Trying substitutions in a nanobody against a C1q domain-containing protein

The target is a C1q domain-containing protein from the pearl oyster Pinctada imbricata, possibly one domain of a longer chain: MTRNLKAPSPIYFSATLSSTFITTKSSDILVYNNVITNKGNGYNPSNGTFVCPRDGTYLIAYSVLNKRQNTLHAYLRINGSDKIKAVARGDHTFTSAERVSIHELRKGDQVNVIVSEQGSQVFGYSFSNFAATYIPG

The starting design is a nanobody, numbered straight along the chain shown: QVQLQESGGGLVQAGGSLRLSCAGSGRTESIYVMAWFRQAPGKEREFVSSISTESGKTVYRDSVKGRFTIARDNAANAVYLQMNSLKPEDTAVYYCAAQTSISFRPYWGQGTQVTVSS

A model of the two together, with the target as the first chain:
Amino acid sequence: MTRNLKAPSPIYFSATLSSTFITTKSSDILVYNNVITNKGNGYNPSNGTFVCPRDGTYLIAYSVLNKRQNTLHAYLRINGSDKIKAVARGDHTFTSAERVSIHELRKGDQVNVIVSEQGSQVFGYSFSNFAATYIPG
Amino acid sequence: QVQLQESGGGLVQAGGSLRLSCAGSGRTESIYVMAWFRQAPGKEREFVSSISTESGKTVYRDSVKGRFTIARDNAANAVYLQMNSLKPEDTAVYYCAAQTSISFRPYWGQGTQVTVSS
């Protein structure tokens, strides 16, 4: 007797910055424009936002490589609410900030990364990343 | 994880050449970009050059274009920086960096000193 088990369709994305992103306002959204993968089509590289395609548990990670000597505060933003904070201290250039966290999301939830400070320079060339994956089960 | 080790630094006369090497060990299959940065005494760390391990696309800061060449040895998971026509302003500690699919922070080497005398 043969059993067929159906796993839920995979959902994941990974994106990077292709060039240095300069914030033009406070709490600006980082538009990680270079898509490595986008299974389930939840990530929009033109606005930097993941729209959750299916209820469930997601592992979400982001990084920023701060090009300048200023202190940079980044947040994972979920539905306009600033959550998981990372700080790249400005005691030298190319300091980094990164966070990995797990979230229960509902279909339609919007997730992106913001930087508090206007005029920040987030280094590109694939050194700053945004990614998420659905966790089955 | 990933460890990076630079080598090839040293003293060289202006106009001369050096070749830096950066060898990766550990989970090196996860590396998708490798890069060189440098930091002179009293100055900010700056980007020099990068190479994508997937496409081979290279990027250079403007001040080194035409003088420096980054290349990758696919078999060794190593990157090289050929530095020609060296100038005193190229004097710095050179750092290798890598970004991976298994960590969101870059990995950094410990650096190798390059000194260009007039």

Every structure and every outcome described here is computed, not measured in a laboratory.

The first design carries S52F, and on predicted binding to the target it binds less strongly than the starting design. Position 52 is in the binder's CDR2, where Ser52 has no steady contact with the target. The phenylalanine that replaces it cannot be placed with any confidence. A likely reason is that a large nonpolar ring gains little without a dependable partner. The starting design remains the incumbent.

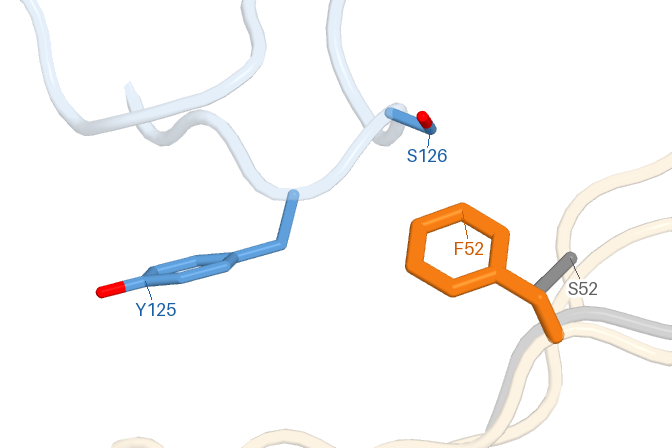
S52F in close-up, with the binder's old side chain in gray, the new one in orange, and the target's Tyr125 and Ser126 in blue. Throughout, dashed lines are the polar contacts of just the one model drawn; the text goes by what most predictions agree on, which may be fewer bonds.

Next comes A98S + F104I + R105Y, three substitutions in CDR3. The thing to know about this trio is that it is predicted to weaken the interaction with the target. In the incumbent, Ala98 makes only slight contact with the target's Phe127, and Arg105 lies against Glu98. Phe104 does much more: it rests on Ala61, Tyr62, Ser63, Asn129 and Ala131, and its backbone hydrogen bonds to Ser63. None of the three new residues has a reliable modelled position. Isoleucine lacks phenylalanine's ring and may cover that patch less well, but the trio cannot show which change matters. The incumbent stays.

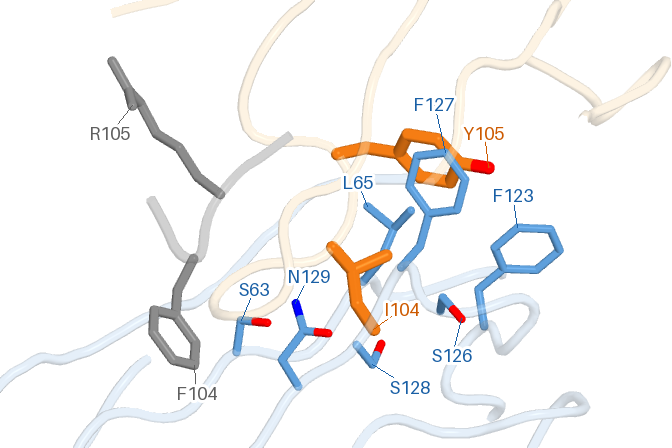
F104I and R105Y laid onto the earlier design's pose, with target residues Ser63, Leu65, Phe123, Ser126, Phe127, Ser128 and Asn129.

The P106L design changes one CDR3 residue, and its predicted binding to the target outperforms the incumbent's. Pro106 touches the target's Leu65 and Phe127; Leu106 keeps Leu65 but not Phe127. Elsewhere, the binder's Phe47 picks up Phe127, while Ala97 loses it and Tyr32 loses its contacts with Ser126, including a hydrogen bond to that residue's backbone. On balance the contacts do not explain the gain, though leucine's flexible nonpolar side chain does suit a neighbor like Leu65. P106L is carried forward.

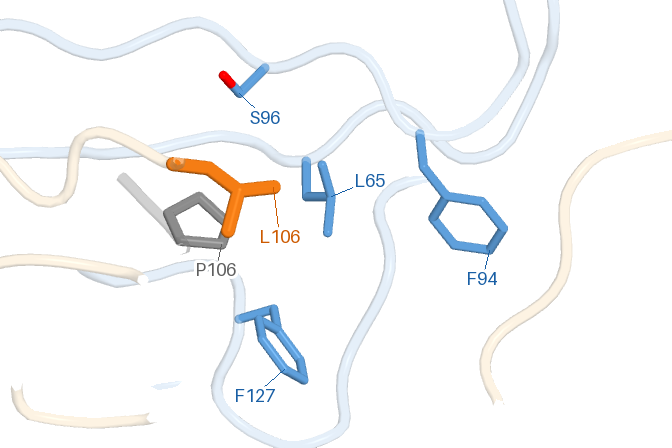
P106L in close-up, with target residues Leu65, Phe94, Ser96 and Phe127.

With E29S + V33G, both in CDR1, the interaction is predicted to be essentially undisturbed. Glu29 has no steady contact with the target, and neither does the serine that replaces it. Val33 rests on Phe127, a contact that glycine, having no side chain, gives up. The binder's Phe47 also loses its touch on Phe127. Valine's contact may therefore have been worth little in this design, although the pairing leaves room for one change to offset the other. The incumbent is kept.

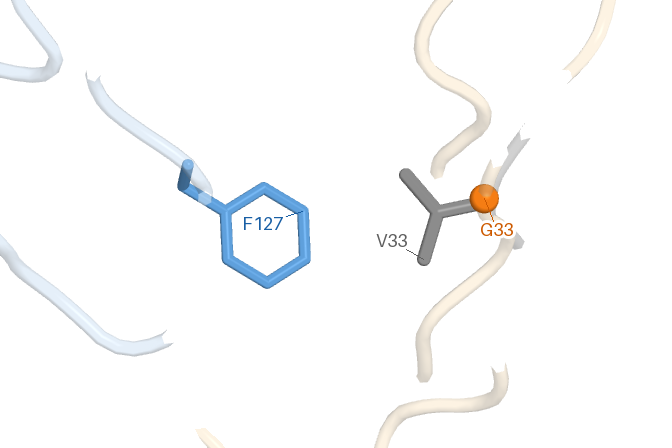
V33G in close-up, with target residue Phe127.

For V33L + S52F + R105K, the predicted outcome is a gain of affinity. Leu33, in CDR1, stays against Phe127 as Val33 did. Phe52, in CDR2, now settles on Ser126, where Ser52 had no steady contact. Lys105, in CDR3, keeps Arg105's place beside Glu98, which makes sense because both side chains are positively charged and glutamate is negative. Leucine's larger nonpolar surface may help against Phe127, but the three changes arrive together and none can be given the credit. The trio becomes the new incumbent.

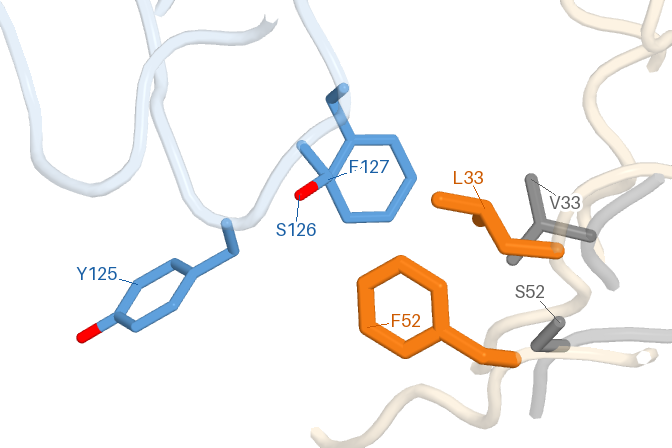
V33L and S52F in close-up, with target residues Tyr125, Ser126 and Phe127.

F52L + F104I follows, and the complex it forms with the target is predicted to be far looser than the incumbent's. Phe52 sits on Ser126, while Phe104 covers Ala61, Tyr62, Ser63, Asn129 and Ala131. Neither replacement can be positioned confidently. Phe104 has far more contact to lose, so trading its ring for a smaller, branched side chain is the likelier source of the damage, though the pair does not prove it. The incumbent stands.

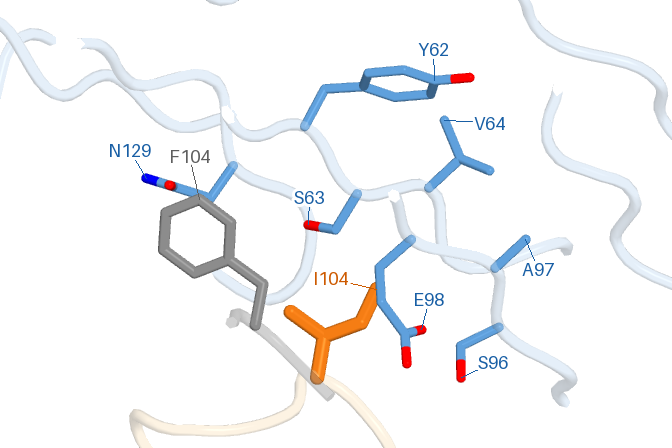
F104I in close-up, with target residues Tyr62, Ser63, Val64, Ser96, Ala97, Glu98 and Asn129.

L33E + S50H comes next, and when binding to the target is assessed, this design is predicted to bind far less strongly than the incumbent. Leu33 in CDR1 and Ser50 in CDR2 both touch Phe127. After the change, neither side chain has a trustworthy position. Glutamate brings a negative charge to a place where leucine met a nonpolar ring, which is probably unfavorable. What histidine contributes cannot be separated out. The incumbent is unchanged.

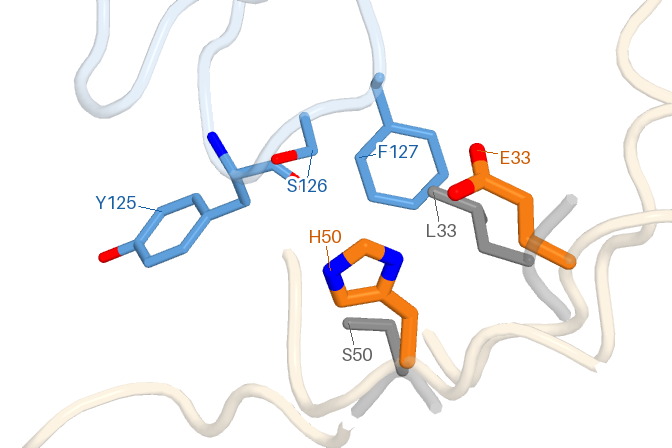
L33E and S50H in close-up, with target residues Tyr125, Ser126 and Phe127.

The thing to know about F52G is that it is predicted to strengthen the interaction with the target. Phe52 rests on Ser126, and Gly52 has no steady contact at all, so the contacts alone do not account for the improvement. One inference is that a nonpolar ring beside a polar serine was earning little. The result also suggests that Phe52 was not what made the earlier trio succeed. F52G joins the incumbent.

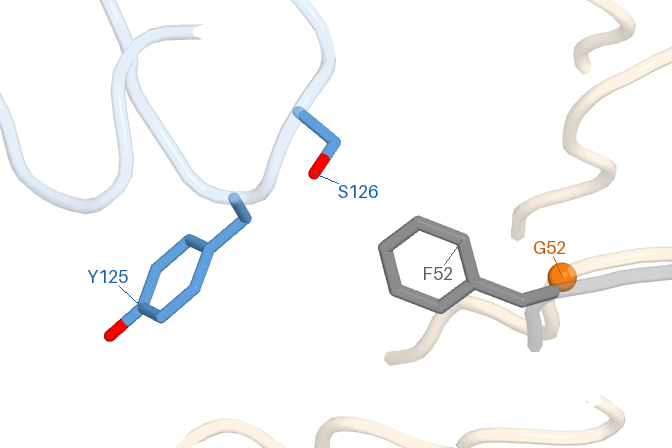
F52G in close-up, with target residues Tyr125 and Ser126.

The Q99M + F104I + L106G design makes three CDR3 changes, and its predicted binding to the target falls far short of the incumbent's. Gln99 touches Phe127, hydrogen bonds to that residue's backbone, and hydrogen bonds to Asn129. Phe104 covers its usual patch from Ala61 to Ala131, and Leu106 rests on Leu65 and Ser96. All three replacements are left without a dependable pose. Losing nonpolar bulk at both 104 and 106 is a plausible cause, but the trio does not divide the blame. The incumbent remains.

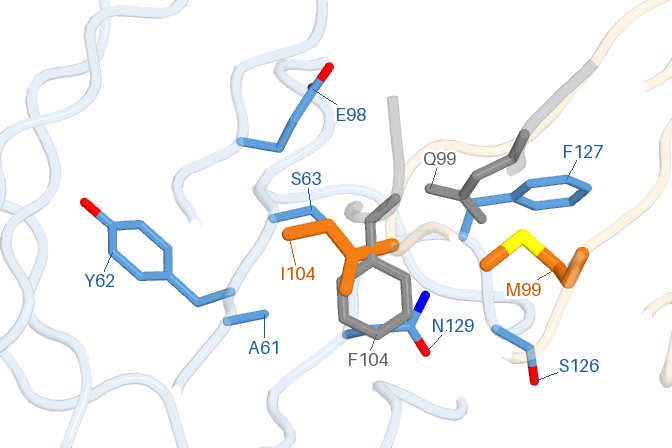
F104I and Q99M in close-up, with target residues Ala61, Tyr62, Ser63, Glu98, Ser126, Phe127 and Asn129.

Through Q99M + S103T, again in CDR3, the interaction is predicted to be reinforced. Met99 gives up both of Gln99's hydrogen bonds but stays against Phe127. Ser103 makes only slight contact with Glu98 and Val100, whereas Thr103 sits firmly on Val100. Both new side chains are less polar than the old ones, which plausibly suits Phe127 and Val100. The two changes are not tested apart, so the credit is shared. Both are carried forward.

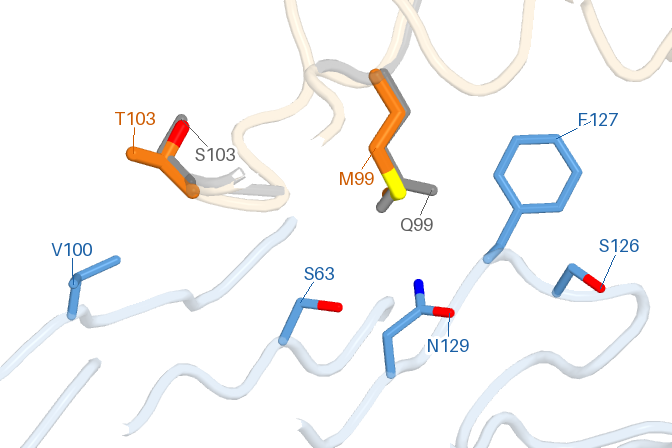
Q99M and S103T in close-up, with target residues Ser63, Val100, Ser126, Phe127 and Asn129.

For Y32P + T103S + F104P, the predicted outcome is a large loss of affinity. Tyr32, in CDR1, touches Ser126 and hydrogen bonds to Asn129. In CDR3, Thr103 rests on Val100 and Phe104 covers its broad patch. None of the replacements is placed with confidence. Proline has neither tyrosine's hydroxyl nor an aromatic ring, so it is a poor substitute at both 32 and 104, although the design cannot say which loss weighs more. The incumbent holds.

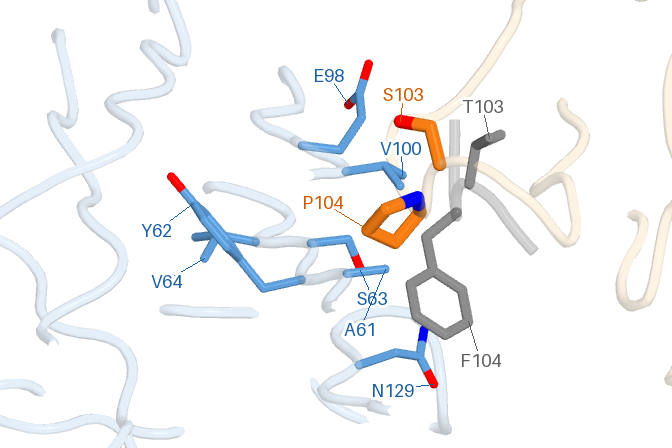
F104P and T103S laid onto the earlier design's pose, with target residues Ala61, Tyr62, Ser63, Val64, Glu98, Val100 and Asn129.

Y32F + T103N + L106V is next, and the complex of target and binder is predicted to be far looser than with the incumbent. Tyr32 contacts Ser126 and Asn129, Thr103 contacts Val100, and Leu106 contacts Leu65 and Ser96. The new side chains all lack a confident position. Phenylalanine has no hydroxyl with which to replace tyrosine's hydrogen bond to Asn129, which may be part of the cost. The other two changes could matter as much. The incumbent is retained.

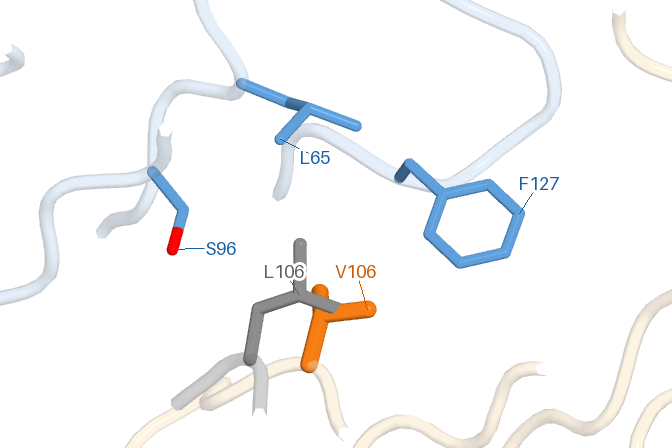
L106V in close-up, with target residues Leu65, Ser96 and Phe127.

L106Y stands alone, and in the assessment of binding to the target it is predicted to bind far less strongly than the incumbent. Leu106 lies against Leu65 and Ser96, while the tyrosine has no reliable pose. Here a single substitution carries the whole loss. Tyrosine is bulkier than leucine and adds a polar hydroxyl, and one or both probably fit badly beside Leu65. The incumbent stays.

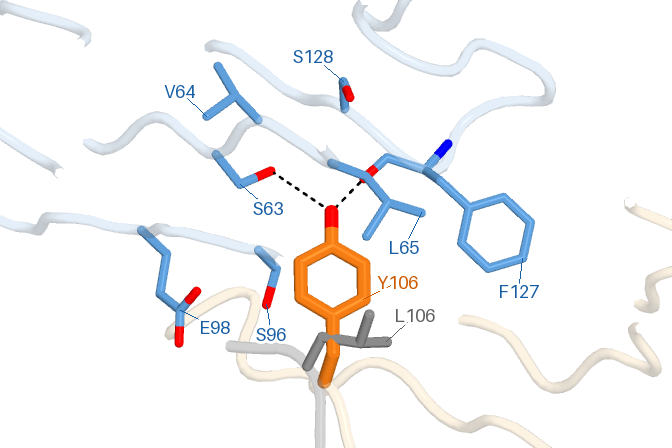
L106Y in close-up, with target residues Ser63, Val64, Leu65, Ser96, Glu98, Phe127 and Ser128.

The thing to know about F104L is that it is predicted to weaken the interaction with the target, plainly but not drastically. Leu104 holds on to Ala61, Tyr62, Ser63 and Asn129 and loses only Ala131. Leucine is nonpolar like phenylalanine but smaller and without a ring, which fits a partial loss. The incumbent is kept.

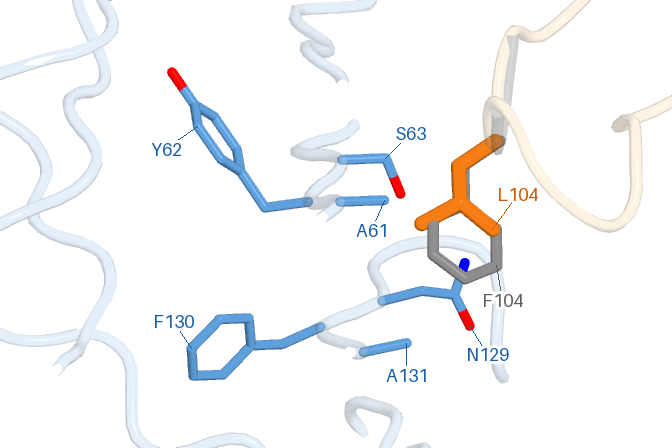
F104L in close-up, with target residues Ala61, Tyr62, Ser63, Asn129, Phe130 and Ala131.

The Y32M + L106F design has predicted binding that falls far below the incumbent's. Met32 has no steady contact, so Tyr32's touch on Ser126 and its hydrogen bond to Asn129 both go. Phe106 keeps Leu65 and Ser96 and even adds Phe127. The visible loss is at 32, where methionine has no hydroxyl, but the larger side chain at 106 may also do harm that the contacts do not show. The incumbent remains.

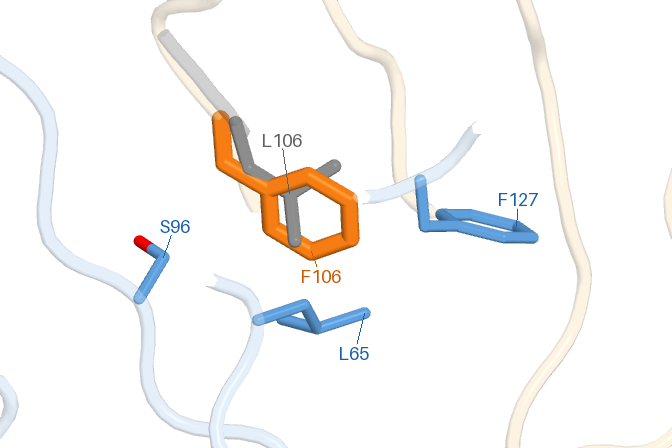
L106F in close-up, with target residues Leu65, Ser96 and Phe127.

Under L33D + S50V + F104L, the interaction is predicted to be severely undermined. Leu33 and Ser50 both touch Phe127, and Phe104 covers its patch; none of their replacements is confidently placed. F104L alone brought a smaller loss, so the other two changes probably add to it. Aspartate's negative charge facing Phe127 is the likelier offender, though S50V is not isolated. The incumbent stands.

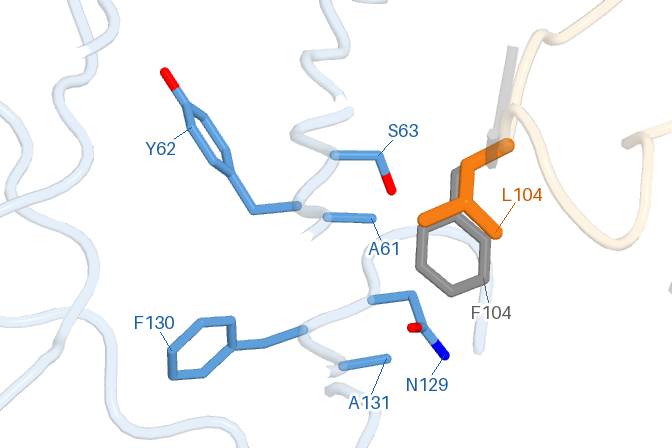
F104L, as part of this trio, in close-up with target residues Ala61, Tyr62, Ser63, Asn129, Phe130 and Ala131.

For L33V, the predicted outcome is a loss of affinity. Val33 still rests on Phe127, as Leu33 did. Around it, the binder's Leu106 gains contact with Phe127 and its Phe37 loses it. The contacts roughly balance, so they do not settle the matter; valine's smaller nonpolar surface is a reasonable guess. The incumbent is unchanged.

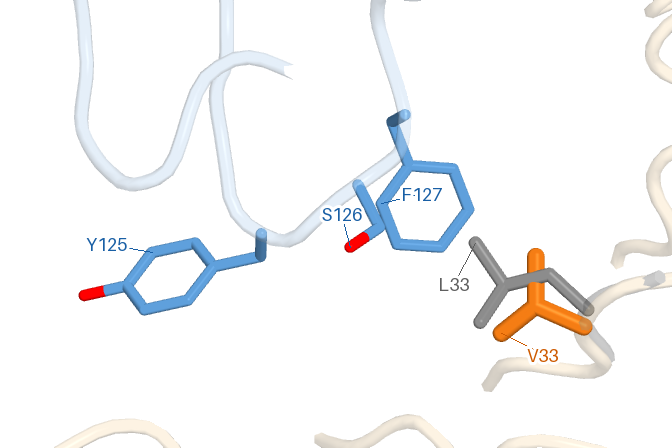
L33V in close-up, with target residues Tyr125, Ser126 and Phe127.

With F104Q, the complex is predicted to be far looser than the incumbent's. Phe104 touches Ala61, Tyr62, Ser63, Asn129 and Ala131, and the glutamine has no dependable position there. Glutamine is polar and has no ring, so it probably makes a poor replacement on a patch that includes two alanines and a tyrosine. The incumbent stays.

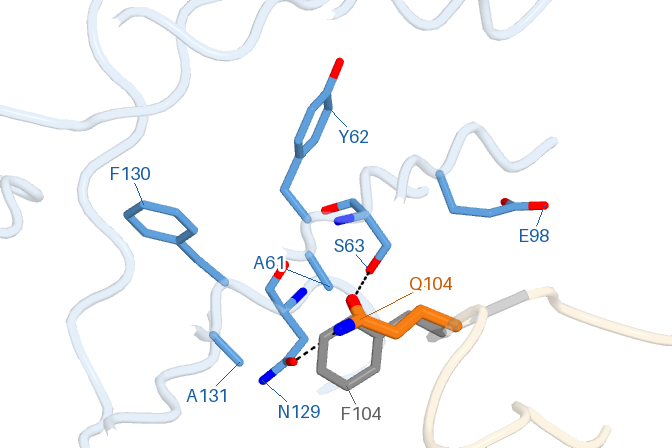
F104Q in close-up, with target residues Ala61, Tyr62, Ser63, Glu98, Asn129, Phe130 and Ala131.

The best design overall is therefore the one completed by Q99M + S103T. It differs from the start by V33L, S52G, Q99M, S103T, R105K and P106L, and it is predicted to bind far more strongly, with a confidently modelled interface: QVQLQESGGGLVQAGGSLRLSCAGSGRTESIYLMAWFRQAPGKEREFVSSIGTESGKTVYRDSVKGRFTIARDNAANAVYLQMNSLKPEDTAVYYCAAMTSITFKLYWGQGTQVTVSS

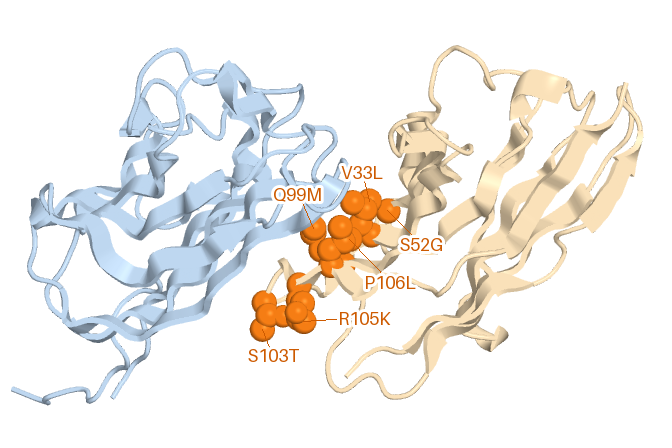
The whole final complex, with the target in pale blue, the binder in pale orange, and the side chains that differ from the start as orange spheres.

What do the predictions favor against this target? Above all, a large aromatic side chain at binder position 104, lying across Ala61, Tyr62, Ser63, Asn129 and Ala131. Leucine there costs something and glutamine costs a great deal, while isoleucine and proline appear only in groups that lose.

The target's Phe127 is the other center, touched in the final design by Leu33, Ala35, Phe37, Phe47, Ser50 and Met99. It seems to want nonpolar company. At 33, leucine is favored over valine, and the acidic residues appear only in designs that fall far. An earlier swap of valine for glycine, made alongside another change, mattered little, so the value of this position may depend on the rest of the design.

At 106, leucine is favored beside Leu65 and Ser96. It improves on proline, and tyrosine is a large step down. Glycine, valine and phenylalanine also fare badly there, but only in company. Tyr32, with its hydrogen bond to Asn129, looks worth keeping, since every design that replaces it drops far, though it is never changed alone. Methionine at 99 and threonine at 103 are favored as a pair.

A positive side chain at 105 suits the target's Glu98; in the final design, Lys105 forms a salt bridge with it. At 52, phenylalanine is best avoided: it loses when added alone, and glycine improves on it. The broad advice is to keep nonpolar bulk on Phe127 and the Ala61 to Ala131 patch, match charge at Glu98, and avoid acidic side chains at 33, polar ones at 104 and oversized ones at 106.